# Fitting a minibinder to a Lactobacillus polyferredoxin

This site poses a problem of mixed chemistry. Exposed methionine, isoleucine and phenylalanine side chains lie beside loops rich in glycine, serine and threonine. A binder has to cover the oily groups while offering hydrogen-bond partners to any polar ones it shields from water.

The target is a Lactobacillus polyferredoxin, or possibly one domain of it: MIKYNPGSYSATAKGMSGEIKVDLTVDETAIKDMNVDVSGESIMFGKMAGPHLKDEILAKQSPDVDAITGATTTSKAVIEATKEALNQAKK

The starting design is a 68-residue minibinder: MNLSAFERMLFDMAVEIMRPYLPPDASREEIRDAFLRNPEVIGGMSDDDIAEGASVFVDYWAEKMAQQ

Predicted structure:
């Protein structure tokens, strides 16, 4: 089933100390690559949650993943920006 | 306690950061107060995340010390 217009898409959402940016690369059916910028997030919890959420989203092929205990603001921003970027890609 | 493997790794790191500042037999209030005052662990977290993290950390510390 074709889900996406192939290409690269970006979106941002408000994190703890600024914008969190998500970059996606999709083909017609799948997210092929993803980048999450959490450089402005909390020292330990936020900065570690970003890469973990990326791995979870890629494995699940969906932004519908759980927020991380102690990093809910960062988690919600990553999830929100991912949903928006995927929405841009939808056919 | 229903922490994911990743969350356990995060709280394990918090335990190691906090270990020099707390005796193994610290009271729950002492554990909570130490967590709330440690910027290396809580720096940049929201108030809601700090409160949630503190509650979890108190239980997590007690669990880890009982295993020593």
């Amino acid at each position: 089933m074709i889900k996406y217009n192939p290409g690269s898409y970006s979106a941002t959402a408000k994190g703890m100390s600024g914008e969190i940016k998500v970059d996606l690369t999709v083909d017609e059916t799948a997210i092929k690559d993803m980048n999450v910028d959490v450089s402005g997030e909390s020292i330990m919890f936020g900065k570690m949650a970003g890469p973990h959420l990326k791995d979870e989203i890629l494995a699940k092929q969906s932004p519908d993943v759980d927020a991380i205990t102690g990093a809910t603001t960062t988690s919600k921003a990553v999830i929100e920006a991912t949903k928006e970027a995927l929405n841009q890609a939808k056919k | 306690m229903n922490l994911s493997a990743f969350e356990r790794m995060l709280f394990d790191m918090a335990v190691e950061i906090m270990r020099p500042y707390l005796p193994p037999d610290a009271s729950r209030e002492e554990i909570r107060d130490a967590f709330l005052r440690n910027p290396e662990v809580i720096g940049g977290m929201s108030d809601d995340d700090i409160a949630e993290g503190a509650s979890v950390f108190v239980d997590y510390w007690a669990e880890k010390m009982a295993q020593q």

All structures and binding effects here are model predictions, not experimental findings. Each variant is built on the best design so far, called the reference, and compared with it.

At the start, the binder's first helix lays Phe6, Leu10, Phe11 and Met13 across a patch that includes target Met44, Phe45 and Met48, while binder Glu7 hydrogen-bonds to target Thr69. Binder Met45, in a loop, also reaches target Phe45, and Asp49 in the third helix hydrogen-bonds to target Thr72.

## 1. What happens when two small helix residues grow?

A14L + G53A is strongly favored by the calculation and becomes the reference. In the binder's first helix, Ala14 only grazes target Met44, whereas leucine rests against both Met44 and Phe45. In the third helix, the new Ala53 methyl also reaches target Phe45. Binder Leu10, Ile17 and Val41 gain contact with target Met44. Fuller burial of these oily groups is the likely benefit, though the two changes cannot be credited separately.

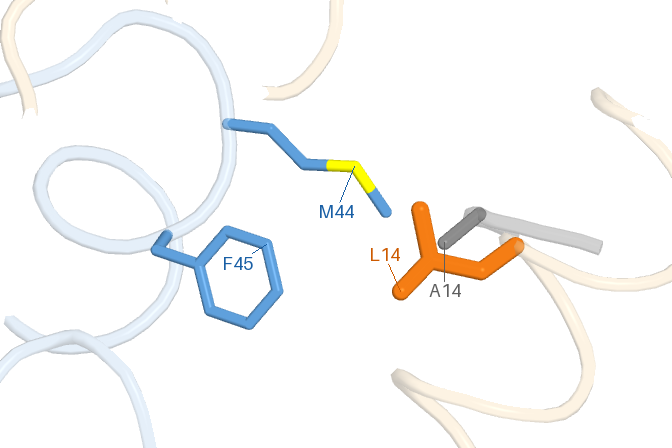
A14L beside target Met44 and Phe45, with the old side chain gray, the new one orange and the target's residues blue. In every panel, a dashed line is a polar contact in that particular model; a bond that most other predictions lack is treated as absent in the text.

## 2. What do an added hydroxyl and a charge reversal do?

F35Y + E40K is disfavored. Binder position 35, in the second helix, makes no lasting target contact either way, and lysine at loop position 40 skims target Ile43 and Met44 just as glutamate does. The cost may be indirect, since binder Leu14 loses its contacts with target Met44 and Phe45.

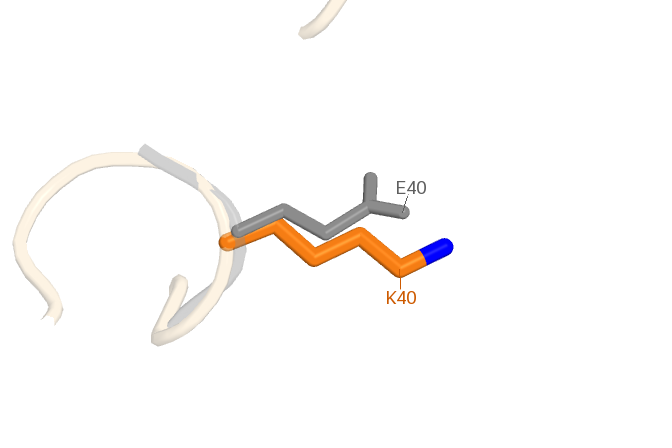
E40K, with no target residue near enough to be drawn.

## 3. How does a reworked loop fare alongside a shorter acid?

The calculation favors E40F + G44N + E52D, and all three are carried forward. Binder Phe40 settles against target Ile43 and Met44, a natural nonpolar match. Binder Asn44, replacing a glycine with little contact, lies along target Ser42 and hydrogen-bonds to Ser17 and the Gly40 backbone. In the third helix, Asp52 gives up glutamate's contacts with target Thr69 and Gly70, while Asp49 gains a bond to the target Thr73 backbone. The loop gains plausibly outweigh the losses.

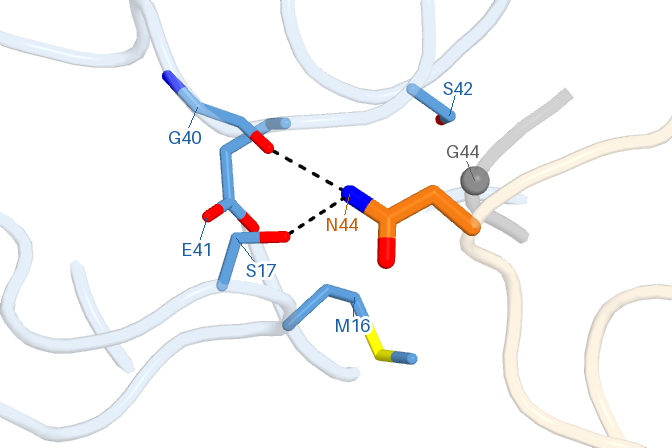
G44N among target Met16, Ser17, Gly40, Glu41 and Ser42.

## 4. What if leucine and methionine replace an acid and a ring?

E7L + F40M comes out disfavored. Binder Leu7 touches target Thr69 but cannot reproduce glutamate's hydrogen bonds to its side chain and backbone. Binder Met40 only brushes target Ile43 and Met44, so nonpolar character alone may not be enough there. Either loss could account for the result.

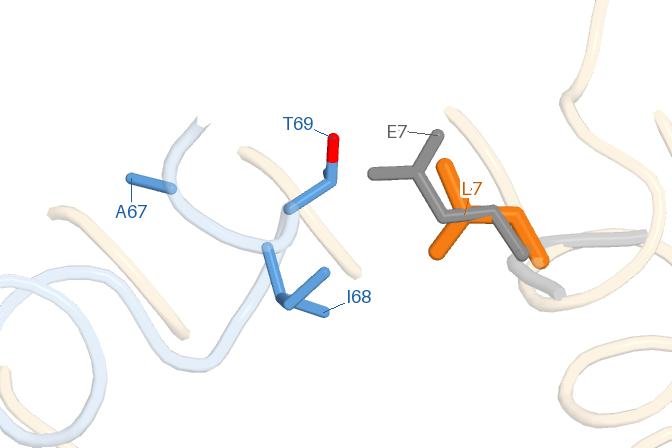
E7L next to target Ala67, Ile68 and Thr69.

## 5. What follows from replacing two phenylalanines?

F11L + F40E is strongly disfavored. In the binder's first helix, Leu11 no longer reaches target Thr69, and Glu40 makes only glancing contact with target Ile43 and Met44. Binder Leu10 also slips off target Met44 and Phe45. The rings appear to provide coverage that their replacements cannot.

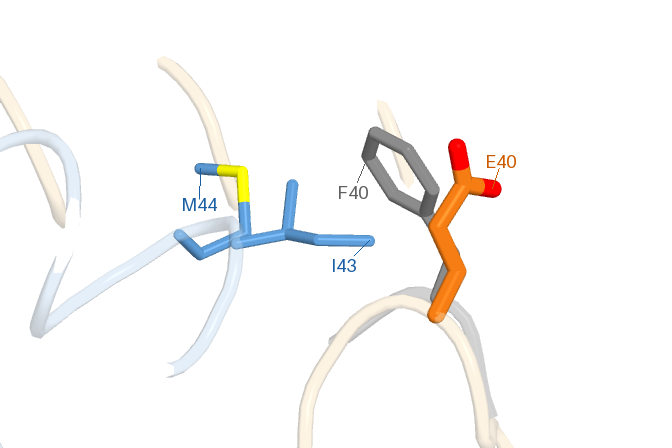
F40E near target Ile43 and Met44.

## 6. How is an arginine received among smaller nonpolar residues?

The calculation strongly disfavors L3V + L10R + F11L. Binder Arg10 keeps leucine's contacts with target Met44, Phe45 and Met48 and adds a hydrogen bond to the Thr69 backbone, but a charge in such oily surroundings is probably costly. Binder Leu11 again misses target Thr69, and Val3, near the N-terminus, loses a faint contact with it. A new hydrogen bond does not guarantee a better design.

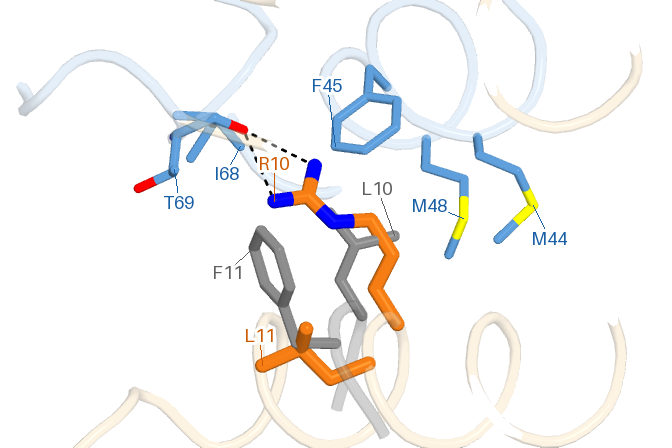
L10R and F11L with target Met44, Phe45, Met48, Ile68 and Thr69.

## 7. What comes of moving the methionines around?

M9D + L14M + M45F is strongly disfavored, and no reliable bound arrangement emerges. In the reference, binder Met9 lies at the fringe of target Met48, Leu14 covers target Met44 and Phe45, and binder Met45 fits against target Phe45 and Gly70. A rigid ring might not fit where that flexible methionine does, but the cause remains open.

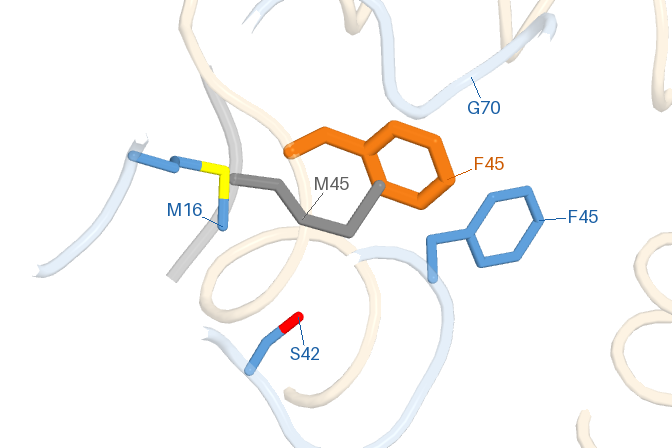
M45F with target Met16, Ser42, Phe45 and Gly70.

## 8. What do polar groups in the first helix and a loop leucine do?

F6T + L14D + M45L is also strongly disfavored, with the binder's placement uncertain. In the reference, binder Phe6 spans target Met48, Ala49, His52 and Ile68, an area too broad for threonine. Asp14 would bring a charge to target Met44 and Phe45, and binder Leu45 would put a branched chain near target Gly70. Any of these could contribute.

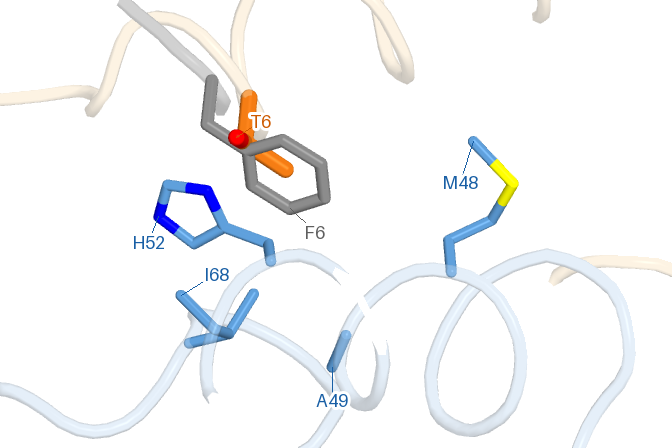
F6T near target Met48, Ala49, His52 and Ile68, with the variant overlaid on the earlier design's pose.

## 9. What happens when the start of the first helix is trimmed?

For F6L + E7A + M9V, the calculation is strongly unfavorable and yields no dependable complex. The binder gives up the ring that meets target Met48 and His52, along with the carboxylate that bonds to target Thr69. Those losses seem likelier causes than the change at peripheral Met9.

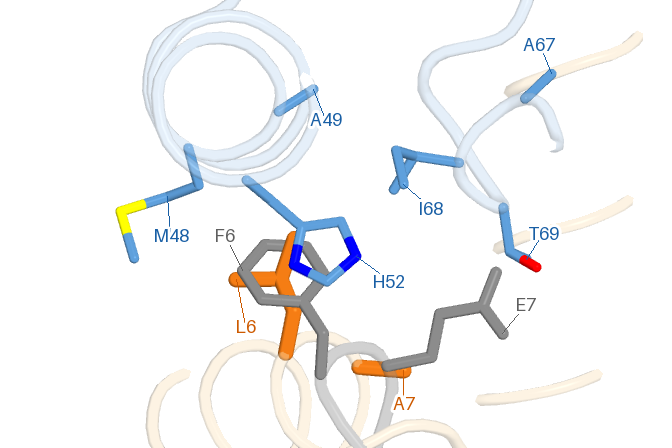
F6L and E7A with target Met48, Ala49, His52, Ala67, Ile68 and Thr69.

## 10. How do a shorter helix residue and an acidic loop residue compare?

L10V + N44E is strongly disfavored. Binder Val10 still meets target Phase-facing neighbors Phe45 and Met48 but falls short of Met44. Binder Glu44 keeps a hydrogen bond to target Ser17 while losing the Gly40 backbone bond and the Ser42 contact. Unlike asparagine, a carboxylate cannot donate a hydrogen bond, and it may also be repelled by nearby target Glu41.

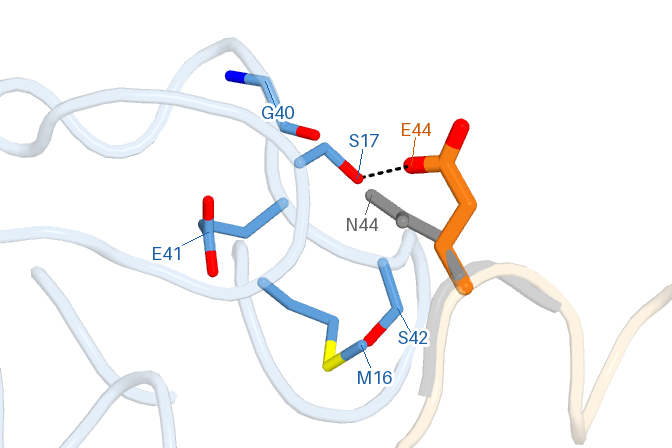
N44E among target Met16, Ser17, Gly40, Glu41 and Ser42.

## 11. What if a ring moves from the loop to the third helix?

F40E + A53F is strongly disfavored and leaves the binder without a well-defined position. It removes the ring covering target Ile43 and Met44 and adds one where binder Ala53 already touches target Phe45. Crowding is plausible, although F40E also appears in the strongly disfavored fifth variant, so Phe53 cannot be singled out.

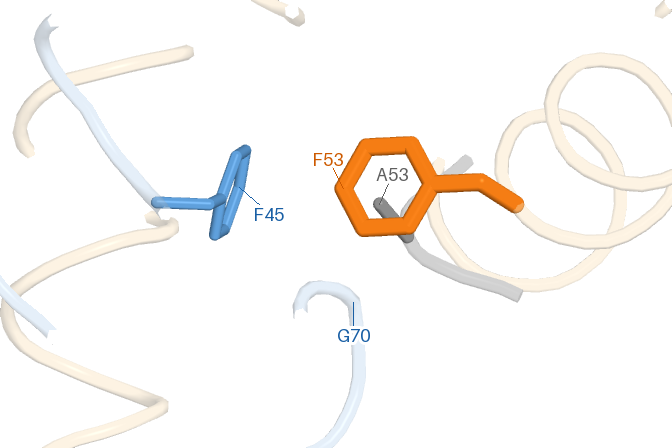
A53F beside target Phe45 and Gly70.

## 12. What is the effect of three small polar substitutions?

M1S + M13N + I42T is favored by the calculation and becomes the reference. Binder positions 1 and 42 make no persistent target contact before or after. In the first helix, Asn13 only skims target Met44 and Met48, which methionine pressed against. Binder Leu10 loses target Met44 and Phe45, while Phe11 regains target Phe45, Glu7 sits closer against target Thr69, and Ser46 meets target Met16. These mixed shifts do not clearly explain the gain.

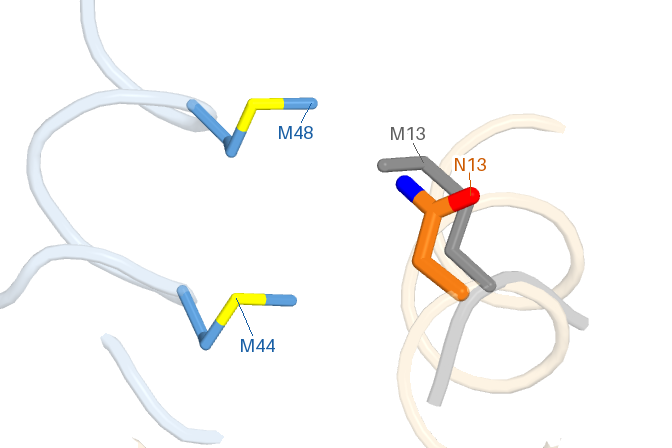
M13N near target Met44 and Met48.

## 13. What happens when the ring shifts one place and the loop gains a lysine?

The calculation strongly disfavors L10F + F11M + N44K and cannot place the binder with confidence. Binder Phe10 adds bulk where leucine meets target Met48, Met11 removes the ring from target Phe45 and Thr69, and Lys44 replaces the amide bonded to target Ser17 and Gly40. Their separate effects are unknown.

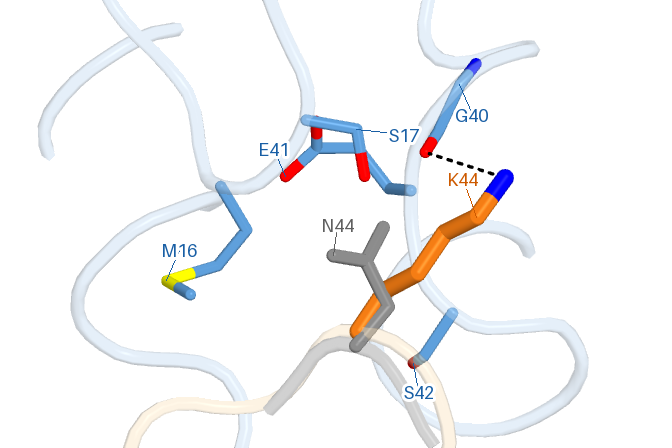
N44K among target Met16, Ser17, Gly40, Glu41 and Ser42.

## 14. How do methionine, alanine and arginine fare together?

L14M + G43A + N44R is neither favored nor disfavored, so the reference stays. Binder Met14 covers target Met44 and Phe45 as leucine does, suggesting that L14M is not the main trouble in the seventh variant. Binder Ala43, like glycine, just brushes target Ser42. Binder Arg44 keeps the Ser42 contact without asparagine's hydrogen bonds, so those bonds appear dispensable in this combination. A new contact between binder Phe35 and target Phe45 may compensate.

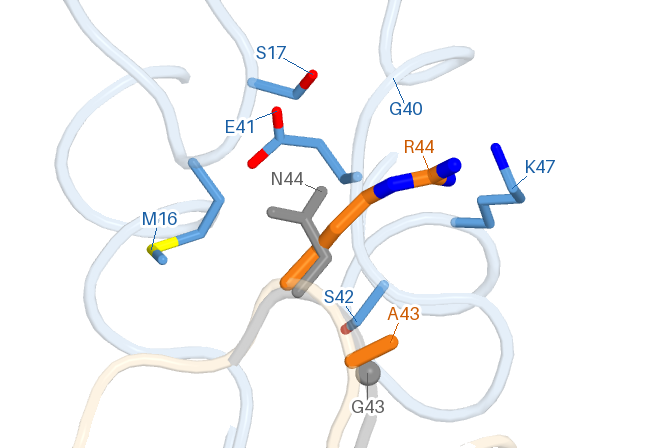
N44R and G43A with target Ser17, Gly40, Glu41, Ser42 and Lys47.

## 15. What do two truncations and a leucine isomer do?

E7A + L10I + N13S is strongly disfavored. Binder Ala7 loses all hold on target Thr69. Binder Ile10 keeps target Met48 and adds Phe45, while Ser13 remains marginal beside target Met44. The missing Glu7 hydrogen bonds are the clearest suspect, consistent with the fourth and ninth variants, though isoleucine also suits a helix less well than leucine.

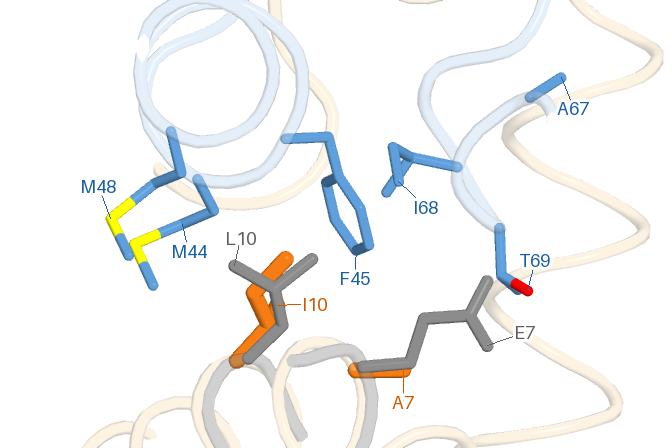
L10I and E7A with target Met44, Phe45, Met48, Ile68 and Thr69.

## 16. What if the loop glycine returns and the third helix turns more polar?

The calculation disfavors N44G + A53T + A54E. Binder Gly44 gives up the bonds to target Ser17 and Gly40 and, unlike arginine, retains little contact with Ser42. Binder Thr53 still touches target Phase45, and position 54 stays out of contact. Binder Leu10 gains target Phe45 as Leu14 loses it. The emptied loop position is a reasonable explanation, though not an isolated one.

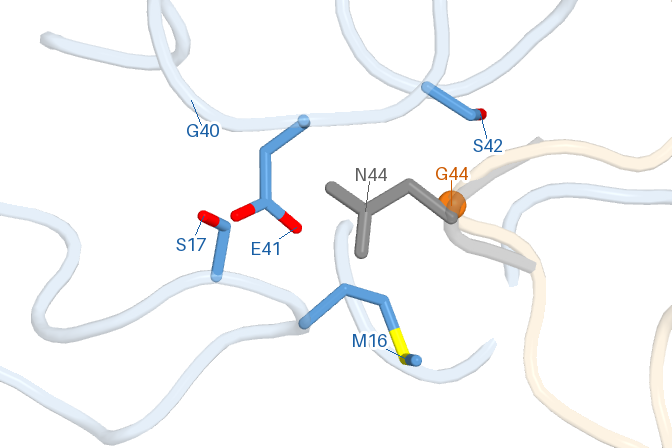
N44G among target Met16, Ser17, Gly40, Glu41 and Ser42.

## 17. What comes of redistributing nonpolar bulk?

L3M + L10F + L14V is strongly disfavored, with no trustworthy binding geometry. Binder Leu3 has little contact to lose at target Thr69. Phe10 may crowd target Met48, while Val14 may be too short to cover target Met44 and Phe45. Staying hydrophobic is evidently not sufficient.

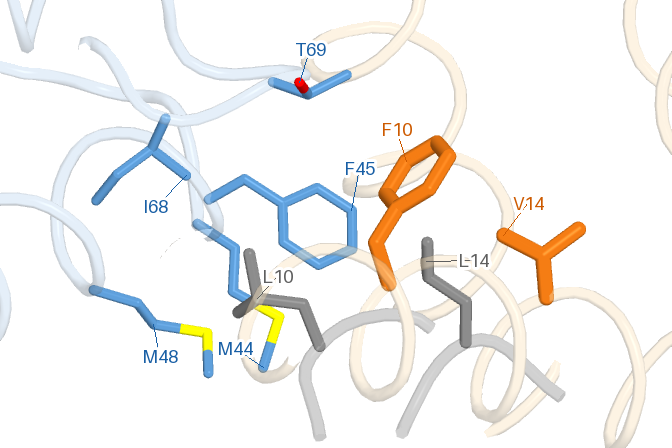
L10F and L14V with target Met44, Phe45, Met48, Ile68 and Thr69.

## 18. What if an aromatic and an amide position swap character?

F6N + N13W is strongly disfavored by the calculation. Binder Asn6 hydrogen-bonds to target His52 but abandons Met48, Ala49 and Ile68. Binder Trp13 reaches target Met44, while Phe11 loses target Thr69. The new contacts apparently cannot replace the broad footprint of Phe6.

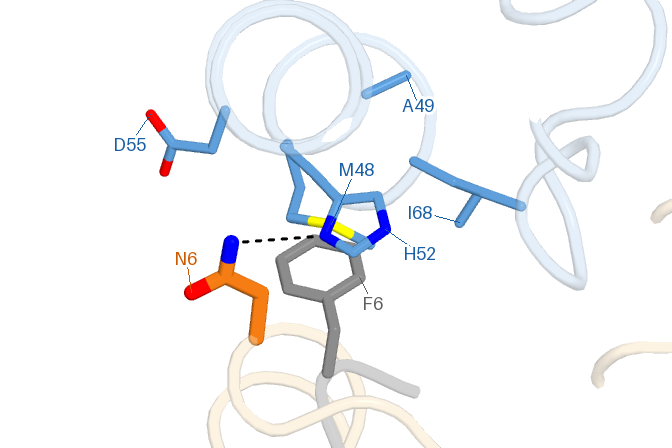
F6N with target Met48, Ala49, His52, Asp55 and Ile68.

## 19. How do two beta-branched residues and a tyrosine suit the first helix?

F6I + L10T + L14Y is strongly disfavored, and the complex is too uncertain to read. Binder Ile6 and Thr10 offer less nonpolar surface to the area around target Met48, and branching next to the backbone may destabilize the helix. Binder Tyr14 could also be too bulky beside target Met44 and Phe45.

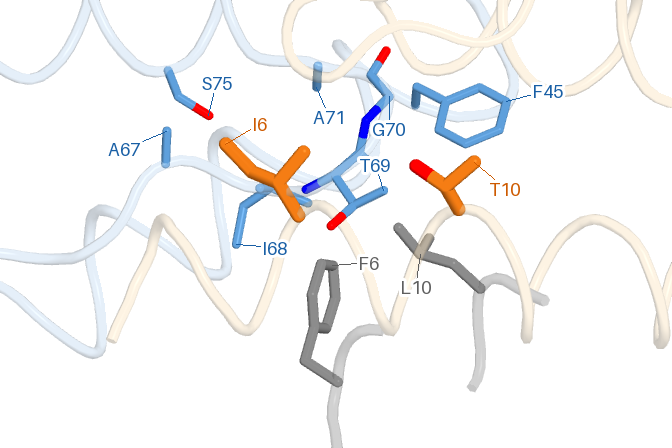
F6I and L10T near target Phe45, Ile68, Thr69 and Gly70, with the variant overlaid on the earlier design's pose.

## What this target wants from a binder

The best design is the twelfth variant, which carries M1S + M13N + A14L + E40F + I42T + G44N + E52D + G53A. It is strongly favored over the start and has a confidently predicted interface.

Its sequence is: SNLSAFERMLFDNLVEIMRPYLPPDASREEIRDAFLRNPFVTGNMSDDDIADAASVFVDYWAEKMAQQ

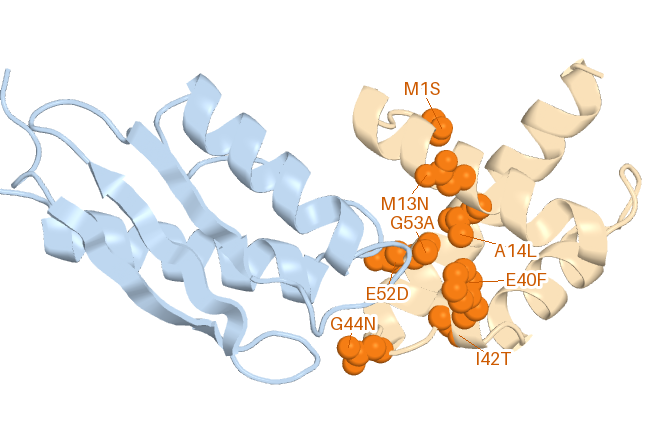
The whole final complex, with the target pale blue, the binder pale orange and side chains that differ from the start as orange spheres.

The predictions favor a fitted nonpolar cover over target Ile43, Met44, Phe45 and Met48. On the binder, that means phenylalanines at 6, 11 and 40, leucine at 10, leucine or perhaps methionine at 14, and a small residue such as alanine at 53. Binder Ile17 and Met45 complete the cover.

Around it, the favored design matches polar groups to the target's threonines and loops. Binder Glu7 bonds to target Thr69, and binder Asp49, never varied, bonds to target Thr72 and Thr73. Binder position 44 seems to benefit from a side chain lying along target Ser42, with asparagine adding hydrogen bonds and arginine tolerated in one combination. Small polar residues are accepted at binder positions 1, 13 and 42.

The predictions argue against removing the binder's three interface rings or Glu7, putting charges at 10, 14 or 40 or an acid at 44, and crowding positions 10, 14 or 53. Because every variant combines changes, these preferences are inferences from the overall pattern.